An arginine stood on a strand at one side of the site, beside an isoleucine, setting a positive charge next to a hydrophobic patch. It belonged to the target, large ribosomal subunit protein bL21 from Granulibacter bethesdensis, and the binder was a 126-residue nanobody. All structures and binding effects described here were computed, not measured.

Target sequence: MFAVIRTGGKQYRVTPNAVLKVEKLEAEPGSTITFTDVLAVGGEGNLTIGAPVVAGASVTATVIAQDRLDKIVVFKKRRRQNSRRKNGHRQHVTVLRVGDIVAA

Starting nanobody: EVQLQASGGGLVQAGGSLRLSCAASGRTSSIIIMAWFRQAPGKEREFVTAITTADGFTSYTDSVKGRFTISRDNAKNTVYLEMNSLKPEDTAVYYCATALLGDVIPMDNGEDYNYWGQGTQVTVSS

Folding the sequences together gives this model.
Amino acid sequence: MFAVIRTGGKQYRVTPNAVLKVEKLEAEPGSTITFTDVLAVGGEGNLTIGAPVVAGASVTATVIAQDRLDKIVVFKKRRRQNSRRKNGHRQHVTVLRVGDIVAA
Amino acid sequence: EVQLQASGGGLVQAGGSLRLSCAASGRTSSIIIMAWFRQAPGKEREFVTAITTADGFTSYTDSVKGRFTISRDNAKNTVYLEMNSLKPEDTAVYYCATALLGDVIPMDNGEDYNYWGQGTQVTVSS
């Protein structure tokens, strides 16, 4: 089973347990987000296309990191502390793990 | 670029146990999934298990659930596969693989993994 979701002005084809990088969302790591902007749901020879969304469909996802790439790089380079610049140069992304896909 | 070194394979009797390890080195900060795949002679490579690096979520193929356990040491960039109650059907070359951060990465699709180790042989005799 897969779904096409829209978030942050982009579309993503997702499956259960997939890892997904999206435009930053306001949620803490470990929390669950529910996407209702589901444009299509399919699998096993079936396809439901929304007009524009599939009513009643949803995709849940768990937030697993915020700005993860920047944090990892910064931790590794901490030998000369932090006279370094602030967050203004970083990409603002949220890393999610897809949970359940609920078809309408 | 990431280098993966898998080890711990060997010959074991049915019902026995083995522990595999896979150490990642190089540009490891972008790794988001570490996984094990296996390939038996004359068969296609198949997904065994994976773990996410940030939150430790695990996924297993059905045939190994309850017998195999994946774990990860984040400080060492190393994953382990504890294999218990081994069966002759588990005989294969076991490959570790890593996926880097991308737009969408299914955990069980080998085509989405960026780096692969050379494998370690596991042989389970009856």

Numbering is sequential along each chain, not by an antibody scheme. In the starting model, CDR2 covered that pair, target Arg97 and Ile64, while CDR3 ran backbone to backbone along target Val19 and Lys21. Each nanobody mutant was made from, and compared with, the best design so far, the incumbent.

## Positions 55 and 57

Glutamine in place of Asp55, with tyrosine in place of Phe57, was predicted to be harmful. Asp55 had formed a salt bridge with target Arg97, and Phe57 had rested against target Asn17 and Arg97. The mutant could not be placed reliably; the lost charge was one plausible cause.

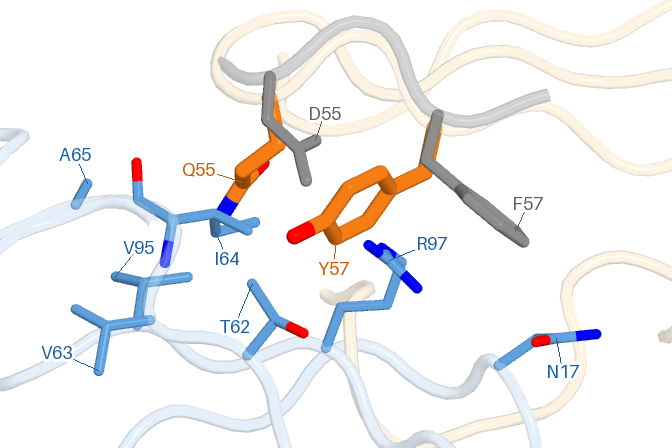
Gln55 and Tyr57 overlaid on the earlier pose near target Asn17, Ile64 and Arg97, with old side chains gray, new ones orange and target residues blue. These views use one predicted model apiece and draw its polar contacts as dashes; the text counts only contacts that most of the models share.

## Position 55

With leucine in place of Asp55, predicted affinity fell. No dependable pose emerged. Leucine might have preserved the aspartate's contact with target Ile64 but could not pair with Arg97, suggesting that the carboxylate mattered.

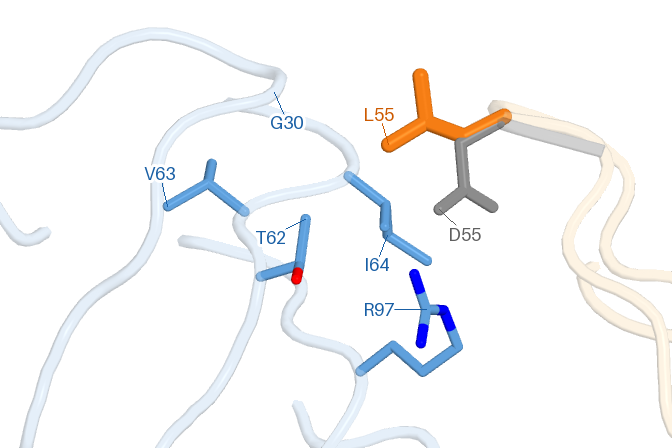
Leu55 overlaid on the earlier pose near target Ile64 and Arg97.

## Positions 103 and 105

Glycine in place of Asp103 and phenylalanine in place of Ile105 were disfavored by the calculation. The original residues had made main-chain hydrogen bonds with target Lys21 and Val19, respectively. The mutant's placement was uncertain; extra flexibility or bulk may have disturbed that pairing.

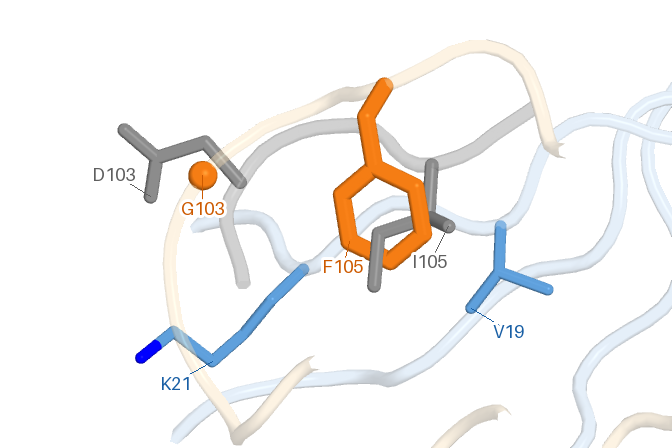
Gly103 and Phe105 with target Val19 and Lys21.

## Positions 31 and 105

For threonine in place of Ile31 and arginine in place of Ile105, the predicted effect was negative. Both isoleucines had hydrogen-bonded through their backbones, to target Arg68 and Val19 respectively. Without a trustworthy new pose, those contacts did not explain the decline.

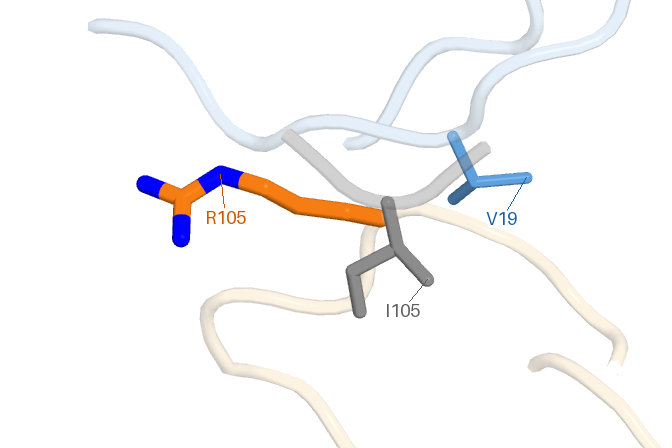
Arg105 with target Val19.

## Positions 29 and 57

Leucine in place of Ser29, with aspartate in place of Phe57, was predicted to diminish binding. Ser29 had only grazed target Arg68, so losing the ring against target Asn17 and Arg97 seemed the likelier cause, though the mutant gave no reliable complex to inspect.

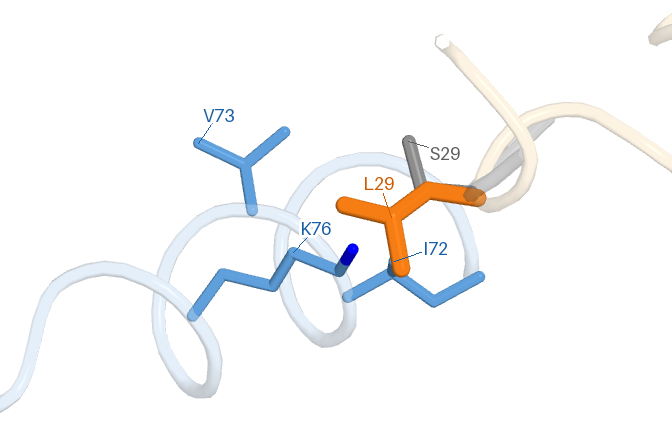
Leu29 overlaid on the earlier pose near target Ile72, Val73 and Lys76.

## Positions 54 and 55

Aspartate in place of Ala54 and glycine in place of Asp55 had a negative predicted effect. Both original residues had leaned on target Ile64, and the mutant found no convincing position. Moving the acid one residue along apparently did not replace the bridge to target Arg97.

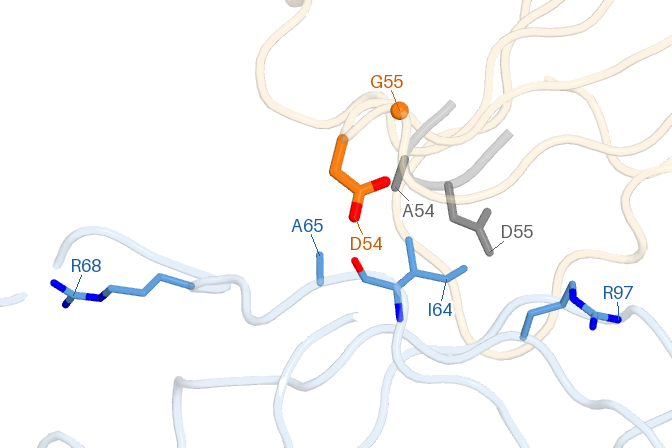
Asp54 and Gly55 with target Ile64 and Arg97.

## Positions 52 and 107

With glutamate in place of Thr52 and glutamine in place of Met107, predicted affinity fell. Thr52 had brushed target Val19 and Arg97, and Met107 had lain against target Asn17. The new pose was unreliable, but these surfaces may have suited less polar side chains.

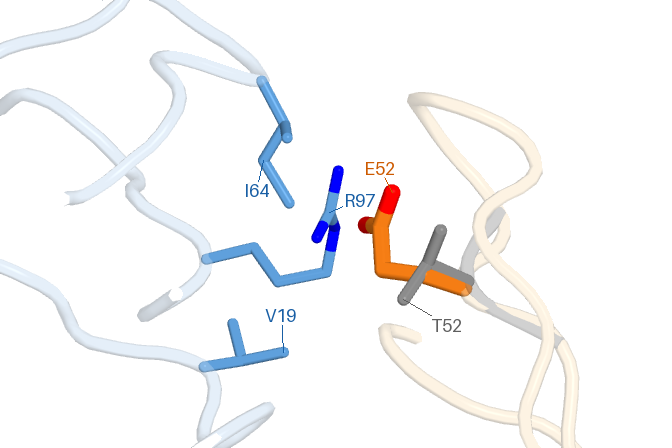
Glu52 overlaid on the earlier pose near target Val19, Ile64 and Arg97.

## Positions 59 and 106

Asparagine in place of Ser59, with tyrosine in place of Pro106, was predicted to boost binding greatly. Pro106 had scarcely reached target Thr15 and Ala18; tyrosine settled against both and hydrogen-bonded to the backbone of target Arg13. Asn59, like the serine, only skimmed target Asn17, while binder Val104 lost contact with target Val14 and Leu20. Tyrosine, offering a broad ring and a polar tip, probably supplied the gain, although it was not introduced alone. This mutant became the incumbent.

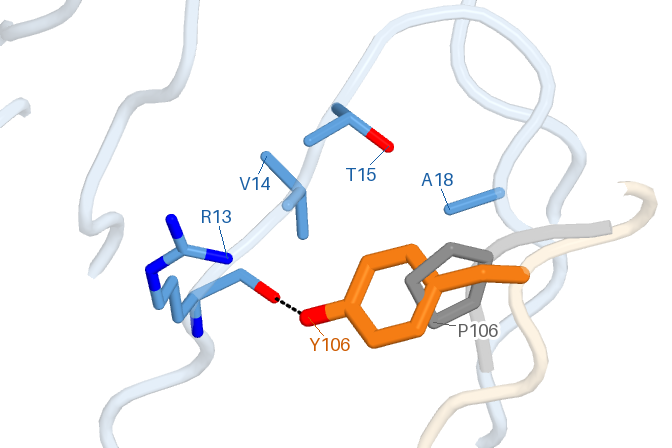
Tyr106 with target Arg13, Val14, Thr15 and Ala18.

## Position 100

Glycine in place of Leu100 was favored by the calculation and carried forward. Leucine had made no lasting target contact, whereas the glycine backbone hydrogen-bonded to target Lys21. Binder Val104 regained target Leu20, but Leu101 let go of target Lys21 and Val95, and Asp103 lost a salt bridge to that lysine. Glycine's freedom may have let CDR3 settle differently.

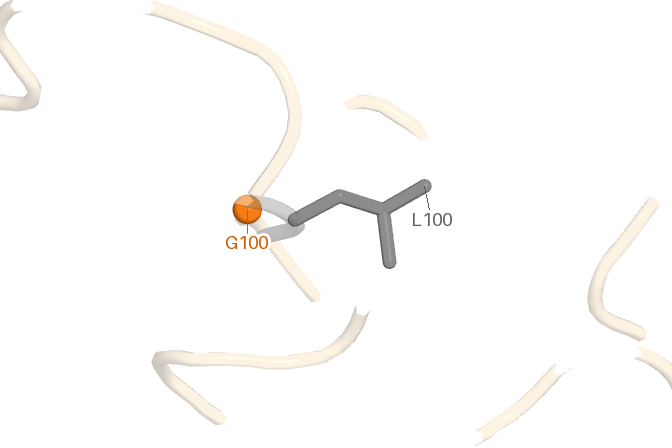
Glycine in place of Leu100, with no target residue near enough to draw.

## Position 57

With isoleucine in place of Phe57, predicted affinity fell sharply. Isoleucine still met target Arg97 but no longer Asn17, and binder Val104 and Met107 lost their contacts with target Leu20 and Arg97, respectively. Hydrophobicity alone seemed insufficient; a flat ring probably spanned the planar amide and guanidinium groups better.

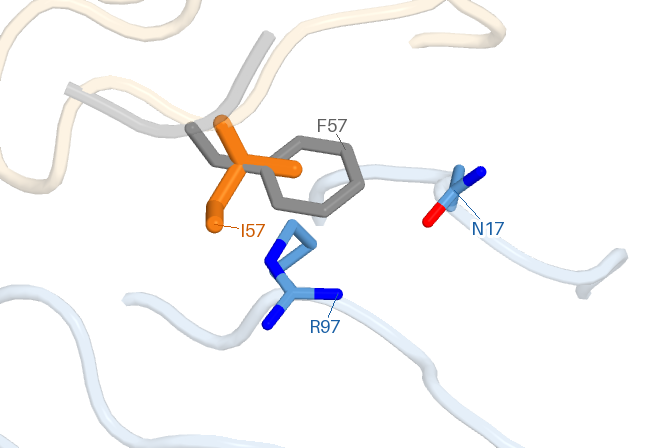
Ile57 with target Asn17 and Arg97.

## Positions 33 and 52

Leucine in place of both Ile33 and Thr52 was predicted to be harmful. Leu52 reached target Ile64, but Leu33 gave up the isoleucine's hold on target Val19. Binder Leu101 recovered target Lys21 and Val95 as Gly100 lost its hydrogen bond. Uncovering Val19 may have outweighed the gains.

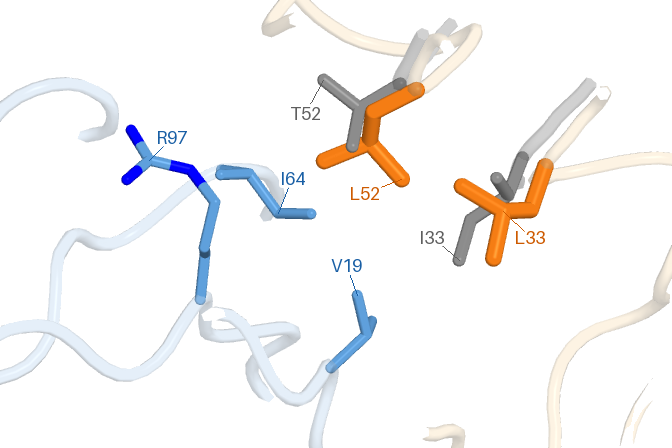
Leu33 and Leu52 with target Val19, Ile64 and Arg97.

## Positions 102 and 114

Arginine in place of Gly102 and aspartate in place of Asn114 had a positive predicted effect, and both passed into the incumbent. Glycine had grazed target Lys21, arginine only grazed Leu20 and Lys21, and position 114 made no stable contact either way. The benefit may have been indirect: binder Asp103 gained a salt bridge to target Lys10, and Leu101 returned to target Lys21 and Val95, although Gly100's hydrogen bond went. Neither mutation could be credited separately.

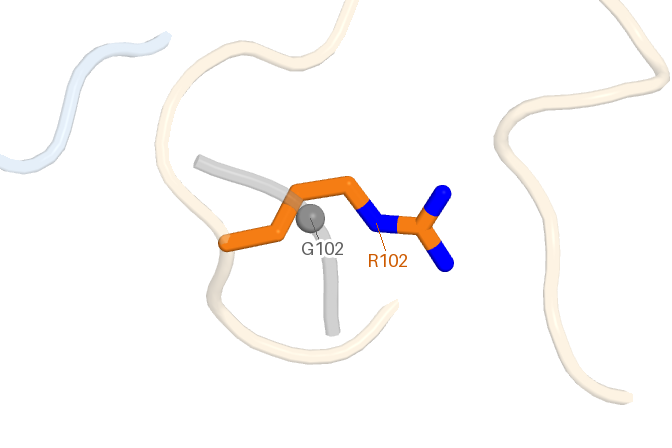
Arginine in place of Gly102, with no target residue near enough to draw.

## Positions 102 and 104

Lysine in place of Arg102, with proline in place of Val104, was strongly disfavored by the calculation. Val104 had sat against target Leu20, and the mutant had no credible pose. Since lysine kept the charge, I suspected the proline, which could distort the backbone between two residues paired with the target strand.

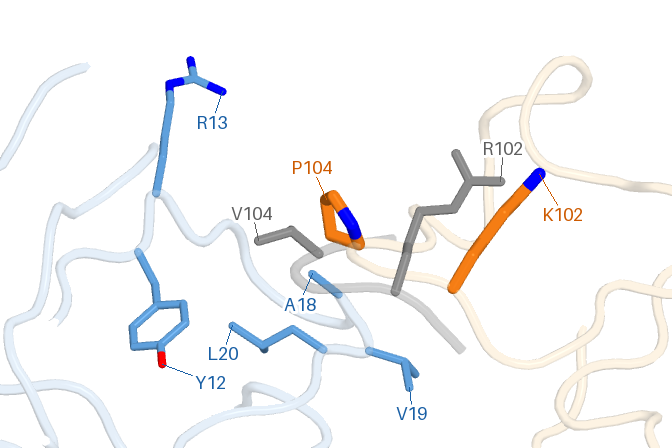
Lys102 and Pro104 with target Tyr12, Val19 and Leu20.

## Positions 55 and 101

Tryptophan in place of Asp55 and tyrosine in place of Leu101 were predicted to diminish binding severely. The mutant could not be positioned with confidence. It lacked the acid for target Arg97, and tyrosine may have fitted poorly where leucine had met target Lys21 and Val95.

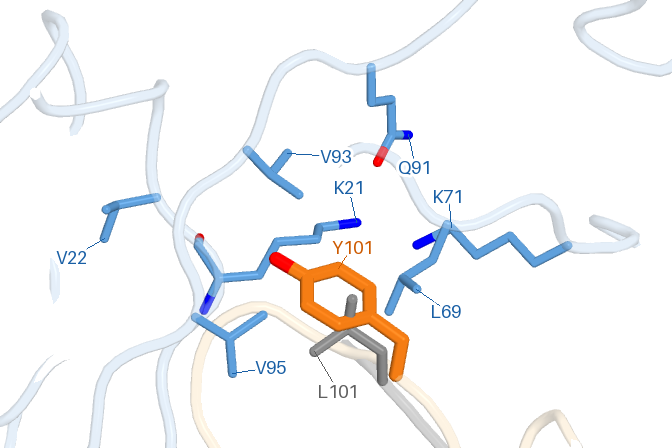
Tyr101 overlaid on the earlier pose near target Lys21, Leu69 and Val95.

## Position 57 again

For lysine in place of Phe57, the predicted effect was negative. Like isoleucine, lysine kept target Arg97 and lost Asn17, which binder Asn59 now engaged more closely. The missing ring was again a reasonable explanation, perhaps with repulsion from the arginine.

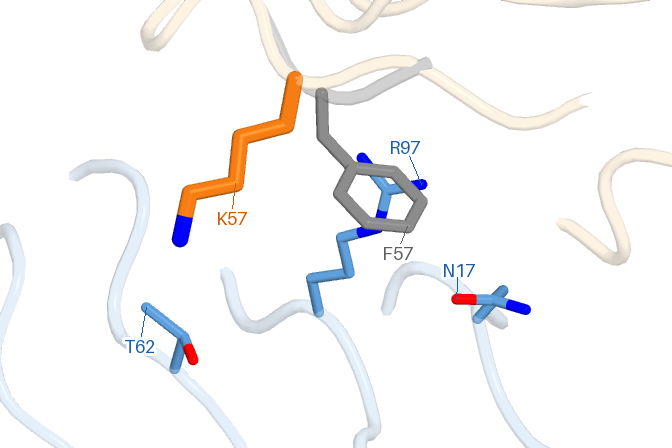
Lys57 with target Asn17, Thr62 and Arg97.

## Positions 55 and 106

With proline in place of Asp55 and histidine in place of Tyr106, predicted affinity fell steeply. Proline kept target Ile64 but not the Arg97 bridge; the shorter histidine kept target Thr15 but lost Ala18 and the bond to Arg13. Binder Phe57 shifted toward target Thr62 and Ile64, leaving Asn17 to binder Asn59. Either lost polar interaction could have been costly.

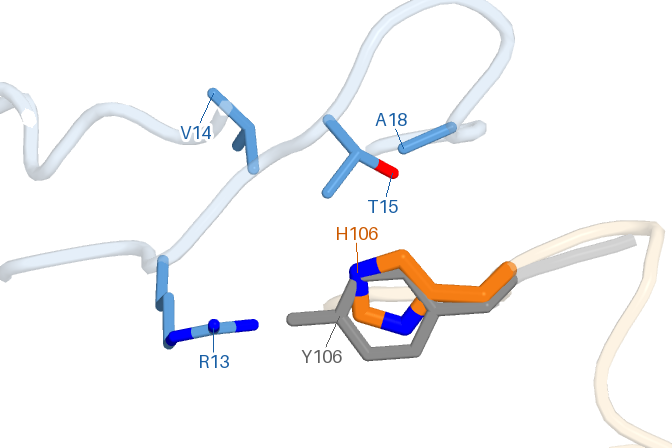
His106 with target Arg13, Thr15 and Ala18.

## Positions 57 and 105

Lysine in place of Phe57, with valine in place of Ile105, was predicted to be very harmful. The contacts changed as they had with lysine alone, and valine retained the backbone bond to target Val19. The larger drop hinted that isoleucine's extra carbon mattered, though the contacts did not show why.

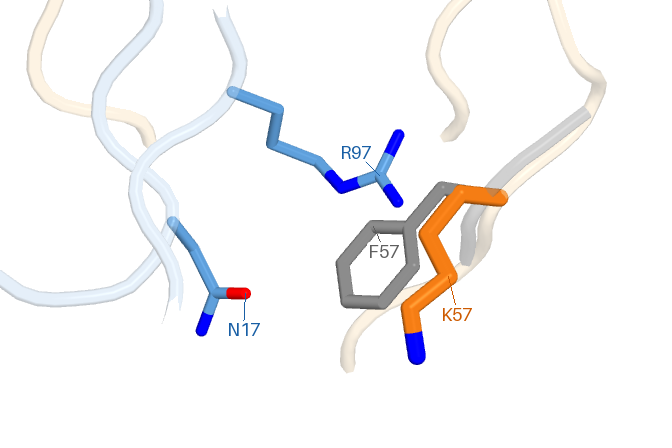
Lys57 with target Asn17 and Arg97.

## Position 54

Serine in place of Ala54 was predicted to be harmless but no real help, so the incumbent stayed. Alanine's nonpolar contact with target Ile64 gave way to a hydrogen bond to that residue's backbone, apparently an even trade.

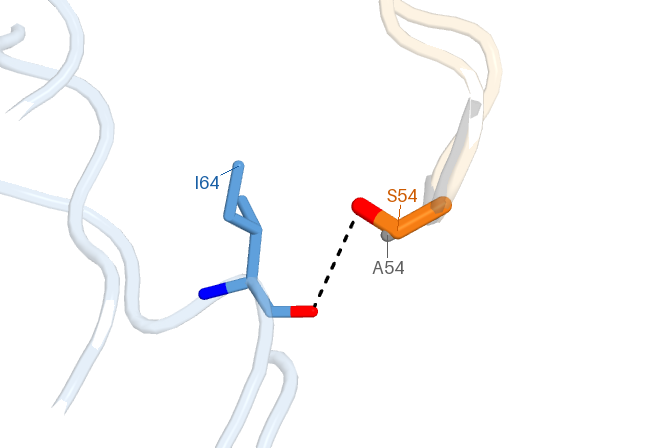
Ser54 with target Ile64.

## The resulting design

The best design carried Asn59, Gly100, Arg102, Tyr106 and Asp114. The calculation strongly favored it over the start and modelled its interface with confidence.

Final sequence: EVQLQASGGGLVQAGGSLRLSCAASGRTSSIIIMAWFRQAPGKEREFVTAITTADGFTNYTDSVKGRFTISRDNAKNTVYLEMNSLKPEDTAVYYCATAGLRDVIYMDNGEDYDYWGQGTQVTVSS

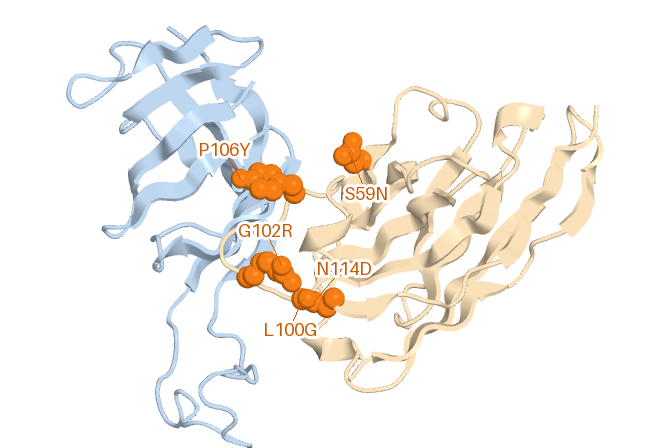
The whole final complex, with the target pale blue, the binder pale orange and side chains that differ from the start as orange spheres.

The predictions favored a binder that paired its CDR3 backbone, at positions 103 and 105, with target Lys21 and Val19. Around that pairing lay aliphatic side chains: Ile33 on target Val19, Leu101 on target Lys21 and Val95, and Val104 on target Leu20. Acids met the target's basic residues, Asp55 at Arg97 and Asp103 at Lys10 and Lys21. Rings appeared to suit the flanks, with phenylalanine at 57 spanning target Asn17 and Arg97, and tyrosine at 106 covering target Thr15 and Ala18 while reaching the Arg13 backbone. Glycine was preferred to leucine at 100, and either alanine or serine served at 54.

The predictions argued most clearly against removing the acid at 55 or the ring at 57. On the weaker evidence of paired mutations, they also discouraged replacing Ile33, Ile105 or Tyr106, or putting proline at 104 or tyrosine at 101.